Biochemist: The target is the CRISPR-associated endoribonuclease Cas2: MHTYLTCFDIQDNRSRRYVARELERYGLRVQKSVFEITVHNDKALLALKKRLQQWTEDGDDIRFYHLCLACRKVSHTVDNQRVAHFPKAVVL

The starting antibody Fv is: VH: QVQLVQSGAEVKKPGASVKVSCKASGYTIDLSVMHWVRQAPGQGLEWMGRIRFKPGDAKYAPRLQDRVTMTRDTSTSTVYMELSSLRSEDTAVYYCASTNKDTNYWGQGTTVTVSS VL: DVVMTQSPLSLPVTLGQPASISCKSSQSLLHSNAKRYLNWFQQRPGQSPRRLIYQASNRMPGVPDRFSGSGSGTDFTLKISRVEAEDVGVYYCLQRLETLYLFGQGTRLEIK

Structure prediction before any mutation:
Amino acid sequence: MHTYLTCFDIQDNRSRRYVARELERYGLRVQKSVFEITVHNDKALLALKKRLQQWTEDGDDIRFYHLCLACRKVSHTVDNQRVAHFPKAVVL
Amino acid sequence: QVQLVQSGAEVKKPGASVKVSCKASGYTIDLSVMHWVRQAPGQGLEWMGRIRFKPGDAKYAPRLQDRVTMTRDTSTSTVYMELSSLRSEDTAVYYCASTNKDTNYWGQGTTVTVSS
Amino acid sequence: DVVMTQSPLSLPVTLGQPASISCKSSQSLLHSNAKRYLNWFQQRPGQSPRRLIYQASNRMPGVPDRFSGSGSGTDFTLKISRVEAEDVGVYYCLQRLETLYLFGQGTRLEIK
Repeated sequence: MHTYLTCFDIQDNRSRRYVARELERYGLRVQKSVFEITVHNDKALLALKKRLQQWTEDGDDIRFYHLCLACRKVSHTVDNQRVAHFPKAVVL
Repeated sequence: QVQLVQSGAEVKKPGASVKVSCKASGYTIDLSVMHWVRQAPGQGLEWMGRIRFKPGDAKYAPRLQDRVTMTRDTSTSTVYMELSSLRSEDTAVYYCASTNKDTNYWGQGTTVTVSS
Repeated sequence: DVVMTQSPLSLPVTLGQPASISCKSSQSLLHSNAKRYLNWFQQRPGQSPRRLIYQASNRMPGVPDRFSGSGSGTDFTLKISRVEAEDVGVYYCLQRLETLYLFGQGTRLEIK
């Protein structure tokens, strides 16, 4: 499982909606055009990139920043909330 | 090898329509935006519109929007541009172009002559 | 309507000397990050156009490093550090603005 911060700048409204819906299948929207996603492996990431690319054109941009555990442990919001996918633990 | 191969030259009368084809080979066109650009004799380049191959949606220059239609055929990797109600001012070379950030493929151009 | 204006329209240059071509939009594009959407094309005599520069400053593969692009907002520049004979042709900027693409009117580069 690999965690990415995924952000995009896409001018066409239809394309932007498609990209957002597709990324929601892999994680959570944390800002207007920013997602924290988890993909199973590099093959799954490549397949996702190919599907998103079909909806881009000149000047559009979609970026994937890998979020390792060490970096997530020291990352937080301005209000010192953790920047991580913490499951609500009932029993673990 | 990647090539964009366009249909041959056409001579038309005012009021007719023309349909120009652009076939891609050696290239995965389903990841591409295809533009149409024309150039009248001695003039600059004019963007006519673009079509995204996989979704199939098109956008047109406002000056041409009422006369131009762009379509694609996924089974043949071909895009089409049709211009209706032709005028003498439509005499030009018509180019298709695939312009992703890493690609720069242009067709050879198709000369369309509109004469009475 | 937004237009892209190039200057000069005709540019006679001595071999080996620098050349500079300007492209300016009729509206401010600063808030739309216009730099990411600005391209430069070259059309040699009798040939199809080819892209030289994308995103205002990035050279396409195979484009010599004597070509450089710069600028932001409404004003962009293409520079040739040392003009060579094969650089003769017409140069166009192309700006994407939302759903539209707009060519400048072209700059004809000639060797004098």

Where do they meet?

Structural biologist: At a largely acidic patch. Loops supply Gln11, Asp12 and the run of Thr56, Glu57, Asp58, Gly59 and Asp60. Asp9 and Asp61 lie on strands, while helices contribute Arg14, Ser15, Lys50, Gln53, Gln54 and Trp55. All the structures and effects here are model predictions, with no experimental test behind them.

Numbering is sequential along each chain. Antibody residues carry HC or LC, for heavy or light chain, and unmarked residues are the target's. Each trial is compared with the parent, the best design so far.

Biochemist: What does LC E98Y do?

Structural biologist: It is predicted to diminish binding sharply. LC Glu98, in CDR-L3, hydrogen-bonds to Gln11 through its backbone. Tyrosine could in principle do the same, yet the variant has no reliable docked position. The ring may be too bulky here.

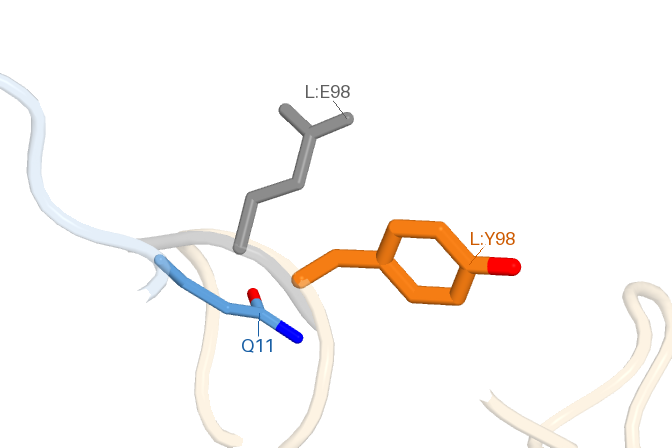
LC E98Y near Gln11, laid onto the parent's pose, with the old side chain gray, the new one orange and target residues blue. Only one of the repeated predictions is pictured each time, with dashes for its possible hydrogen bonds; a bond that most other predictions lack is treated as absent in the text.

Biochemist: And LC Y37Q with LC N39V, in CDR-L1?

Structural biologist: The pair is predicted to diminish binding. LC Tyr37 hydrogen-bonds to Gln11 and rests against both it and Gly59, whereas glutamine keeps only the Gly59 contact. Valine at LC 39 touches Asp58 but cannot replace the asparagine's hydrogen bond to it. Either loss could matter, and heavy-chain contacts rearrange too.

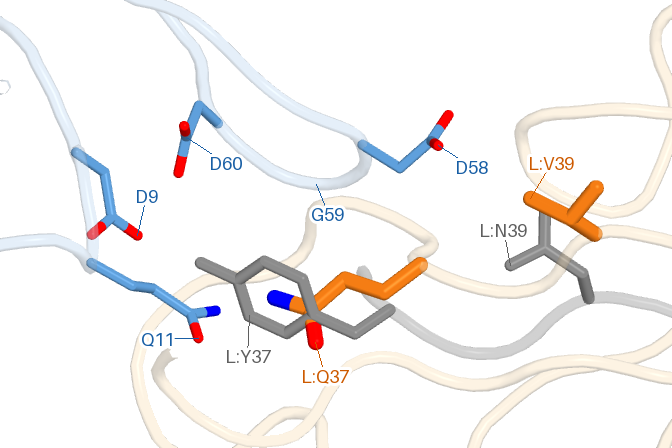
LC Y37Q and LC N39V near Gln11, Asp58 and Gly59.

Biochemist: How about LC Y101W?

Structural biologist: That is predicted to diminish binding greatly. LC Tyr101, in CDR-L3, lies against Asp58. With tryptophan the complex cannot be placed with confidence, perhaps because the larger ring has no room beside the acidic loop.

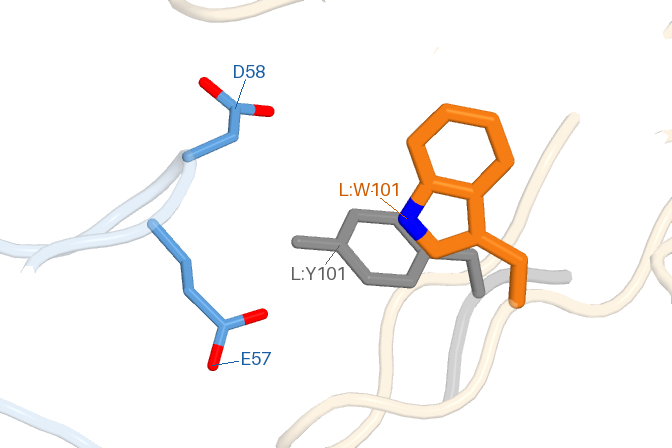
LC Y101W beside Glu57 and Asp58.

Biochemist: What comes of LC R36K with LC Y37L?

Structural biologist: Together they are predicted to diminish binding severely. LC Arg36, in CDR-L1, forms a salt bridge with Asp9, and LC Tyr37 holds Gln11 and Gly59. Lysine keeps the charge, while leucine gives up the ring and hydroxyl. No dependable pose emerges, and this trial cannot separate the two effects.

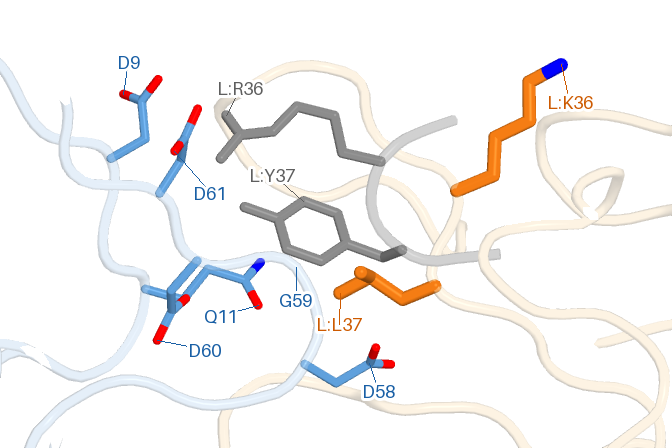
LC R36K and LC Y37L near Asp9, Gln11 and Gly59.

Biochemist: What about HC R52L with LC L97I?

Structural biologist: This combination is predicted to boost binding, and it becomes the parent. HC Arg52, in CDR-H2, makes a salt bridge with Asp12 and hydrogen bonds to Ser15 and the Trp55 backbone. Leucine instead nestles against Trp55, while nearby HC Arg50 takes over Asp12. In CDR-L3, LC Leu97 only grazes Gln11, and isoleucine makes no lasting contact. Burying a nonpolar side chain against tryptophan is a plausible benefit, though neither mutation is isolated.

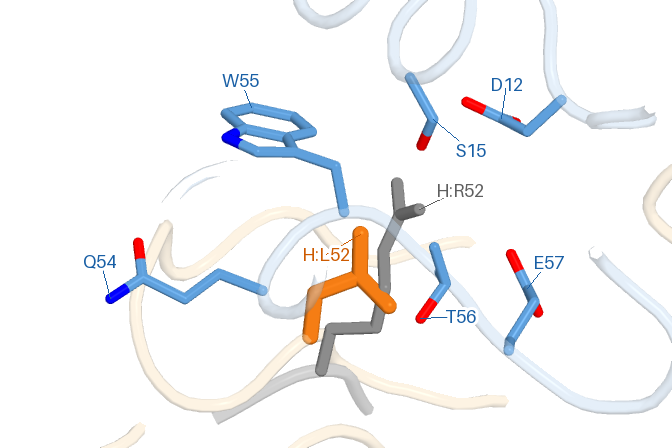
HC R52L near Asp12, Ser15 and Trp55.

Biochemist: How does HC R50N fare?

Structural biologist: It is predicted to diminish binding by a wide margin. HC Arg50, in CDR-H2, bridges Asp12 and Glu57. The shorter, neutral asparagine hydrogen-bonds to Arg14 instead, the antibody shifts, and CDR-H2 loses contacts with Gln54 and Trp55. The arginine seems to help hold the loop in register.

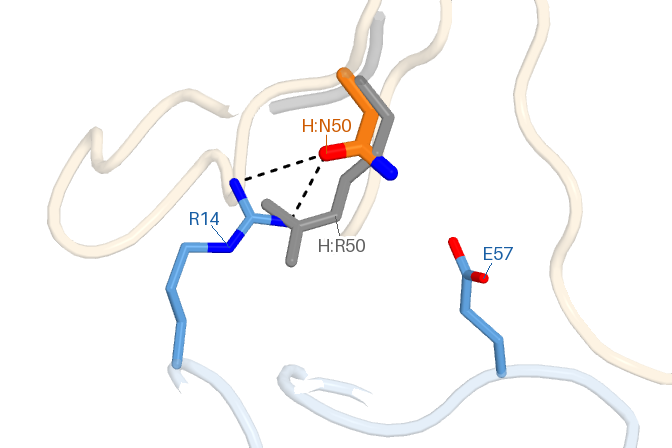
HC R50N near Arg14 and Glu57, with the old binder laid onto the new pose.

Biochemist: And LC E98Q?

Structural biologist: Predicted binding is essentially unchanged, so the parent stays. Glutamate and glutamine both just brush Gln11 here. Taken with the tyrosine result, this suggests that size or shape matters more than charge at this position.

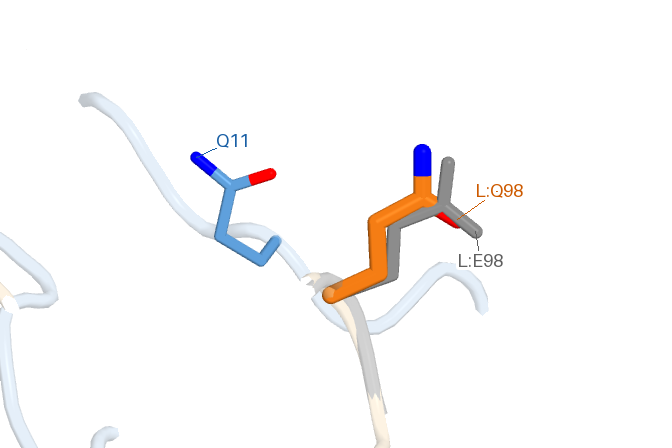
LC E98Q beside Gln11.

Biochemist: What does LC L38F give?

Structural biologist: It is predicted to boost binding and is carried forward. Neither side chain at this CDR-L1 position makes steady contact with the target. LC Arg36 even loses a hydrogen bond to the Gly59 backbone, and LC Tyr37 its contact with Asp58. The contacts don't explain the gain; better support for the loop is only a guess.

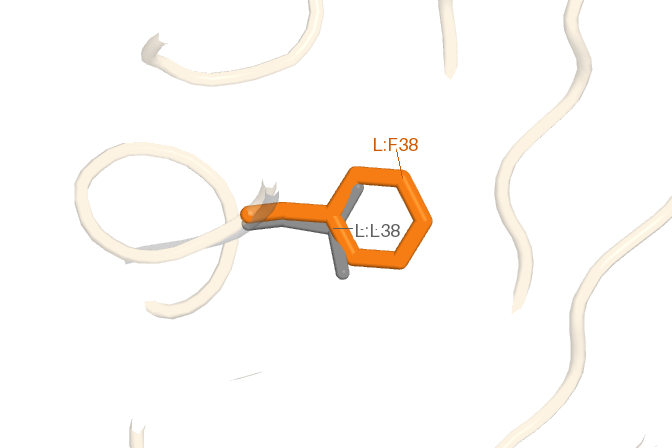
LC L38F, with no target residue close enough to be drawn.

Biochemist: What about HC K54P with HC D57G, in CDR-H2?

Structural biologist: They are predicted to diminish binding heavily. HC Lys54 leans on Gln54, and proline keeps that contact while adding Trp55, but neighboring HC Pro55 loses both. HC Asp57 touches Trp55 and forms a salt bridge with Arg14, all of which glycine gives up. Both mutations also change backbone flexibility, so either might distort the loop.

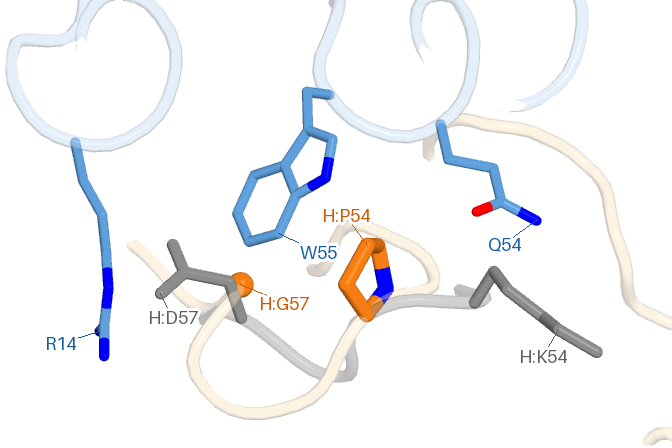
HC K54P and HC D57G near Arg14, Gln54 and Trp55.

Biochemist: And HC R50A with LC R96G?

Structural biologist: These are predicted to diminish binding drastically. HC Arg50 pairs with Glu57. LC Arg96, in CDR-L3, forms salt bridges with Glu57 and Asp60, hydrogen-bonds to the Asp58 backbone and touches Gln11. Without them, no convincing complex is found. The acidic loop probably needs positive partners, although each arginine's share is unresolved.

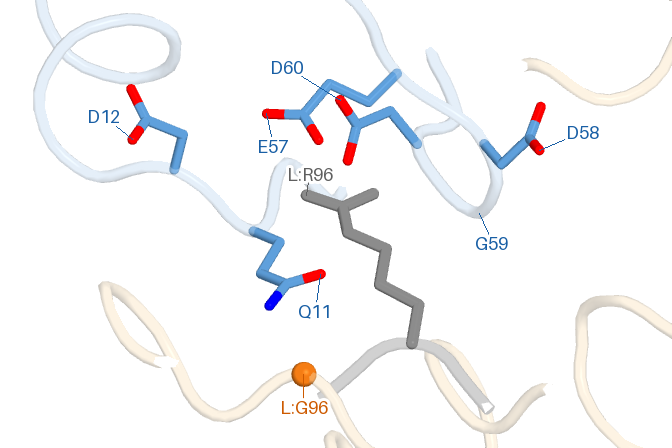
LC R96G near Gln11, Glu57, Asp58 and Asp60.

Biochemist: What happens with HC R50V?

Structural biologist: It is predicted to diminish binding. Valine hardly reaches Glu57 and cannot replace the arginine's salt bridge. HC Lys59 picks up a salt bridge to Glu57, which may explain why the cost is smaller than with asparagine.

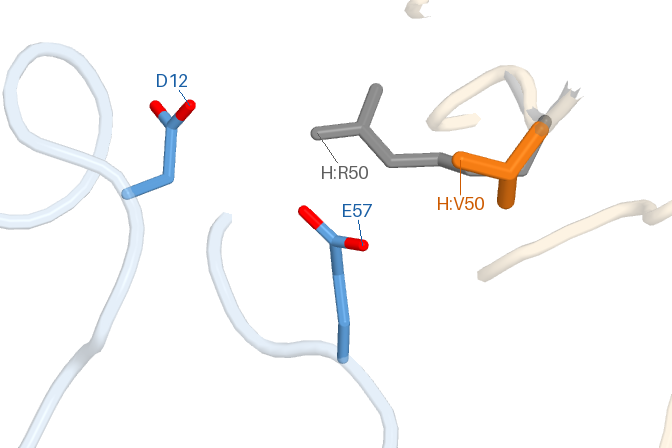
HC R50V near Asp12 and Glu57.

Biochemist: What about LC R36K on its own?

Structural biologist: Binding is predicted to stay about level, and arginine is retained. In this parent it touches Gly59 and pairs with Asp61, while lysine pairs with Asp9. Either cation can apparently find an acid. That casts suspicion on LC Y37L in the earlier pair, though the parent was different.

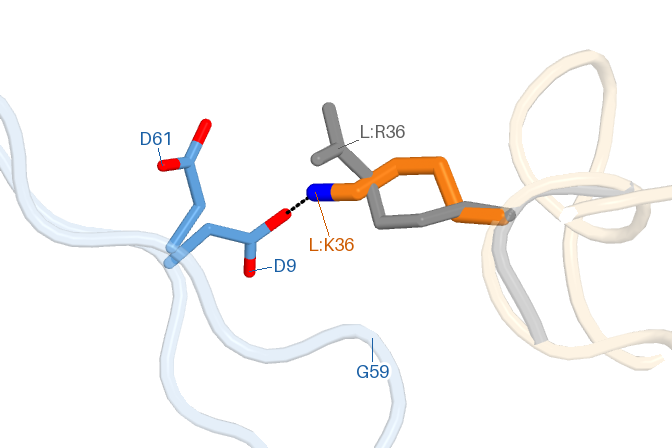
LC R36K near Asp9, Gly59 and Asp61.

Biochemist: And LC Y101G?

Structural biologist: It makes little difference to predicted binding, and is not adopted. Glycine gives up the tyrosine's hydrogen bond to Glu57 and its contact with Asp58, and some nearby hydrogen bonds go too. New contacts may compensate, including HC Leu52 with Glu57 and LC Asn33 with Asp9. A residue can evidently touch the target without being essential in the model.

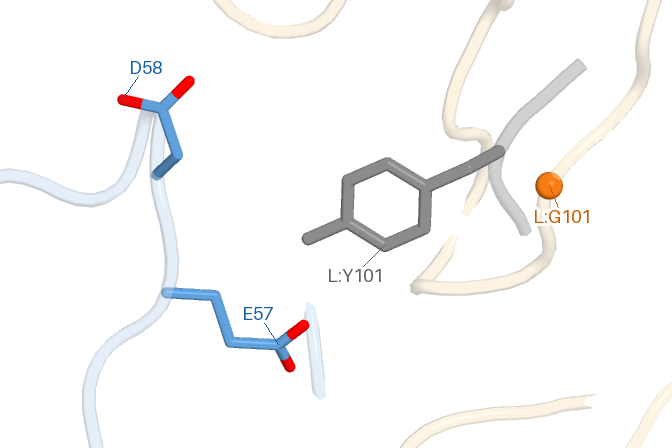
LC Y101G beside Glu57 and Asp58.

Biochemist: How does HC L52K turn out?

Structural biologist: It is predicted to diminish binding substantially. Lysine hydrogen-bonds to Ser15 and lies along Glu57, but abandons the leucine's contact with Trp55. HC Lys59 also loses a salt bridge with Asp12. With the earlier arginine in mind, this spot seems to prefer a nonpolar side chain despite the surrounding acids.

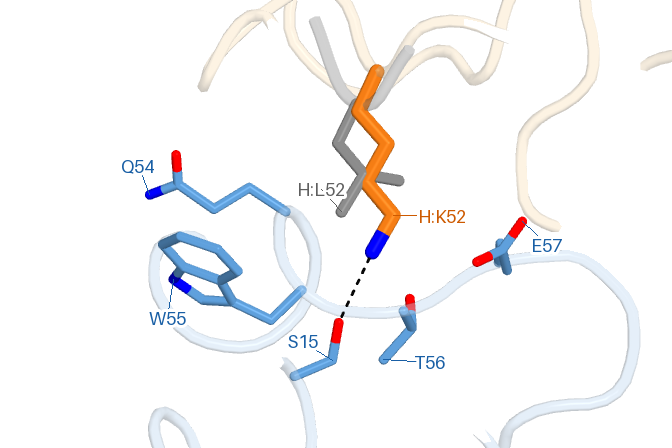
HC L52K near Ser15, Trp55 and Glu57.

Biochemist: What of HC D57Y?

Structural biologist: That is predicted to boost binding, giving a new parent. HC Asp57 pairs with Arg14 but sits close to the like charge of Asp12. Tyrosine hydrogen-bonds to Asp12 and lays its ring against Asp12, Arg14 and Trp55. Removing the repulsion while filling the space likely outweighs the lost salt bridge.

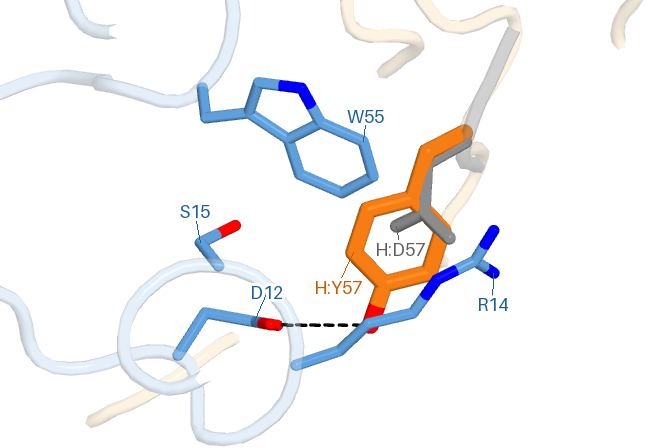
HC D57Y among Asp12, Arg14, Ser15 and Trp55.

Biochemist: And HC Y57F with LC R36K?

Structural biologist: The two are predicted to diminish binding. Phenylalanine still meets Arg14 and Trp55, but has no hydroxyl and loses Asp12. Lysine keeps the salt bridge that LC Arg36 now makes with Asp9, but drops its hydrogen bond to the Gly59 backbone. Since LC R36K was neutral in the previous parent, the missing hydroxyl is the likelier cause, though it is not isolated.

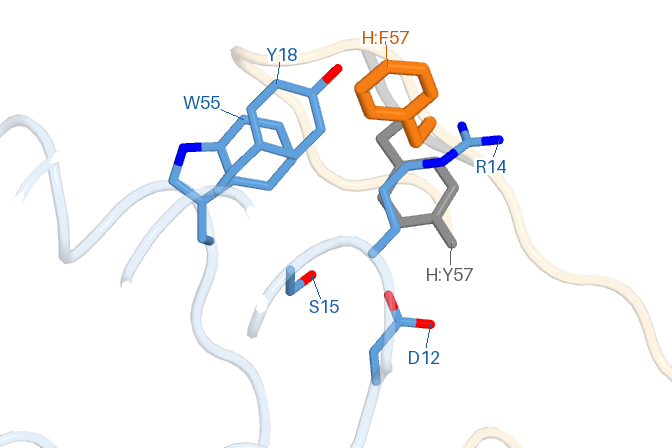
HC Y57F near Asp12, Arg14 and Trp55.

Biochemist: What does LC Y101E do?

Structural biologist: It too is predicted to diminish binding. The tyrosine's contacts with Glu57 and Asp58 vanish, and glutamate forms no stable replacement. Glycine lost the same contacts at little cost, so the likely problem is a negative charge beside the acidic loop.

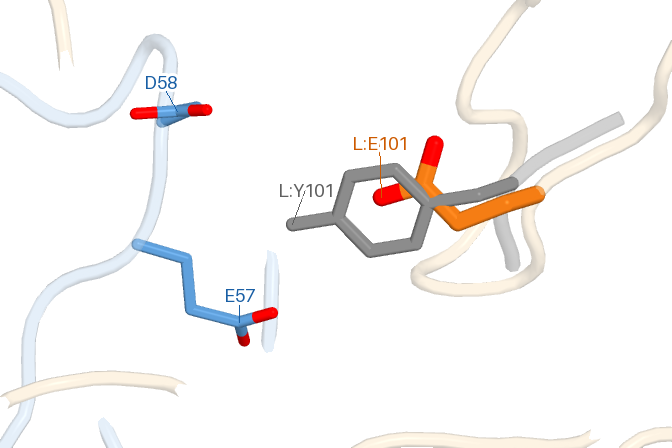
LC Y101E beside Glu57 and Asp58.

Biochemist: And HC L31T?

Structural biologist: Predicted binding holds roughly steady, and leucine stays. HC Leu31, in CDR-H1, rests against Lys50 and Gln53, while the smaller threonine reaches only Gln53. The Lys50 contact appears to add little.

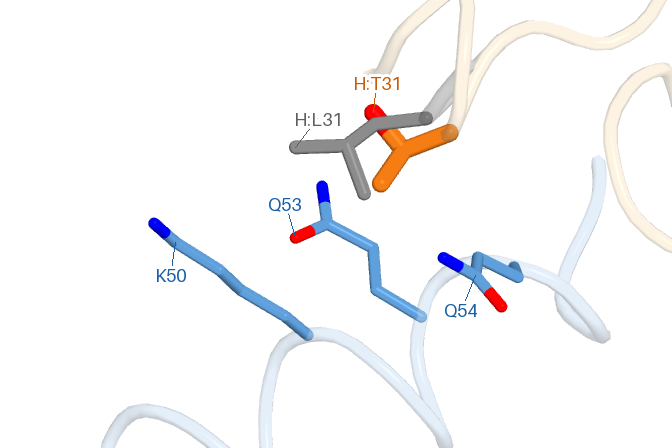
HC L31T near Lys50, Gln53 and Gln54.

Biochemist: Which design comes out best overall?

Structural biologist: The one carrying HC R52L, HC D57Y, LC L38F and LC L97I. It is predicted to bind far better than the starting antibody, with a confidently modelled interface.

Its sequence is: VH: QVQLVQSGAEVKKPGASVKVSCKASGYTIDLSVMHWVRQAPGQGLEWMGRILFKPGYAKYAPRLQDRVTMTRDTSTSTVYMELSSLRSEDTAVYYCASTNKDTNYWGQGTTVTVSS VL: DVVMTQSPLSLPVTLGQPASISCKSSQSLLHSNAKRYFNWFQQRPGQSPRRLIYQASNRMPGVPDRFSGSGSGTDFTLKISRVEAEDVGVYYCLQRIETLYLFGQGTRLEIK

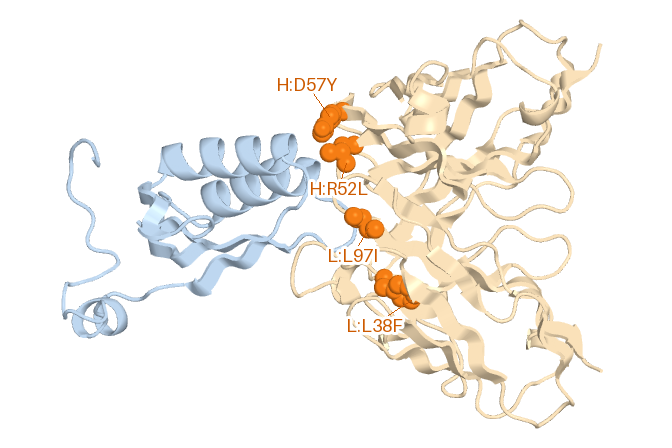
The whole final complex, with the target pale blue, the binder pale orange and side chains that differ from the start as orange spheres.

Biochemist: So what does this target want from a binder?

Structural biologist: The predictions favor positive charges placed to reach its acids. HC Arg50 spans Asp12 and Glu57, LC Arg96 engages Glu57 and Asp60, and the framework's LC Arg51 pairs with Asp58, though it is never varied. LC 36 supplies a cation for Asp9, with arginine preferred only tentatively over lysine. LC Tyr37 and LC Asn39 add hydrogen bonds to Gln11 and Asp58, on evidence from paired mutations.

Around Trp55, they favor nonpolar surface: leucine at HC 52, and tyrosine at HC 57, where the hydroxyl can also reach Asp12. Phenylalanine at LC 38 helps without touching the target, and HC 31 tolerates something smaller.

They disfavor replacing HC Arg50 with a short neutral residue, putting a cation at HC 52, or combining proline at HC 54 with glycine at HC 57. They also argue against acids at HC 57 and LC 101, and against added bulk from tyrosine at LC 98 or tryptophan at LC 101.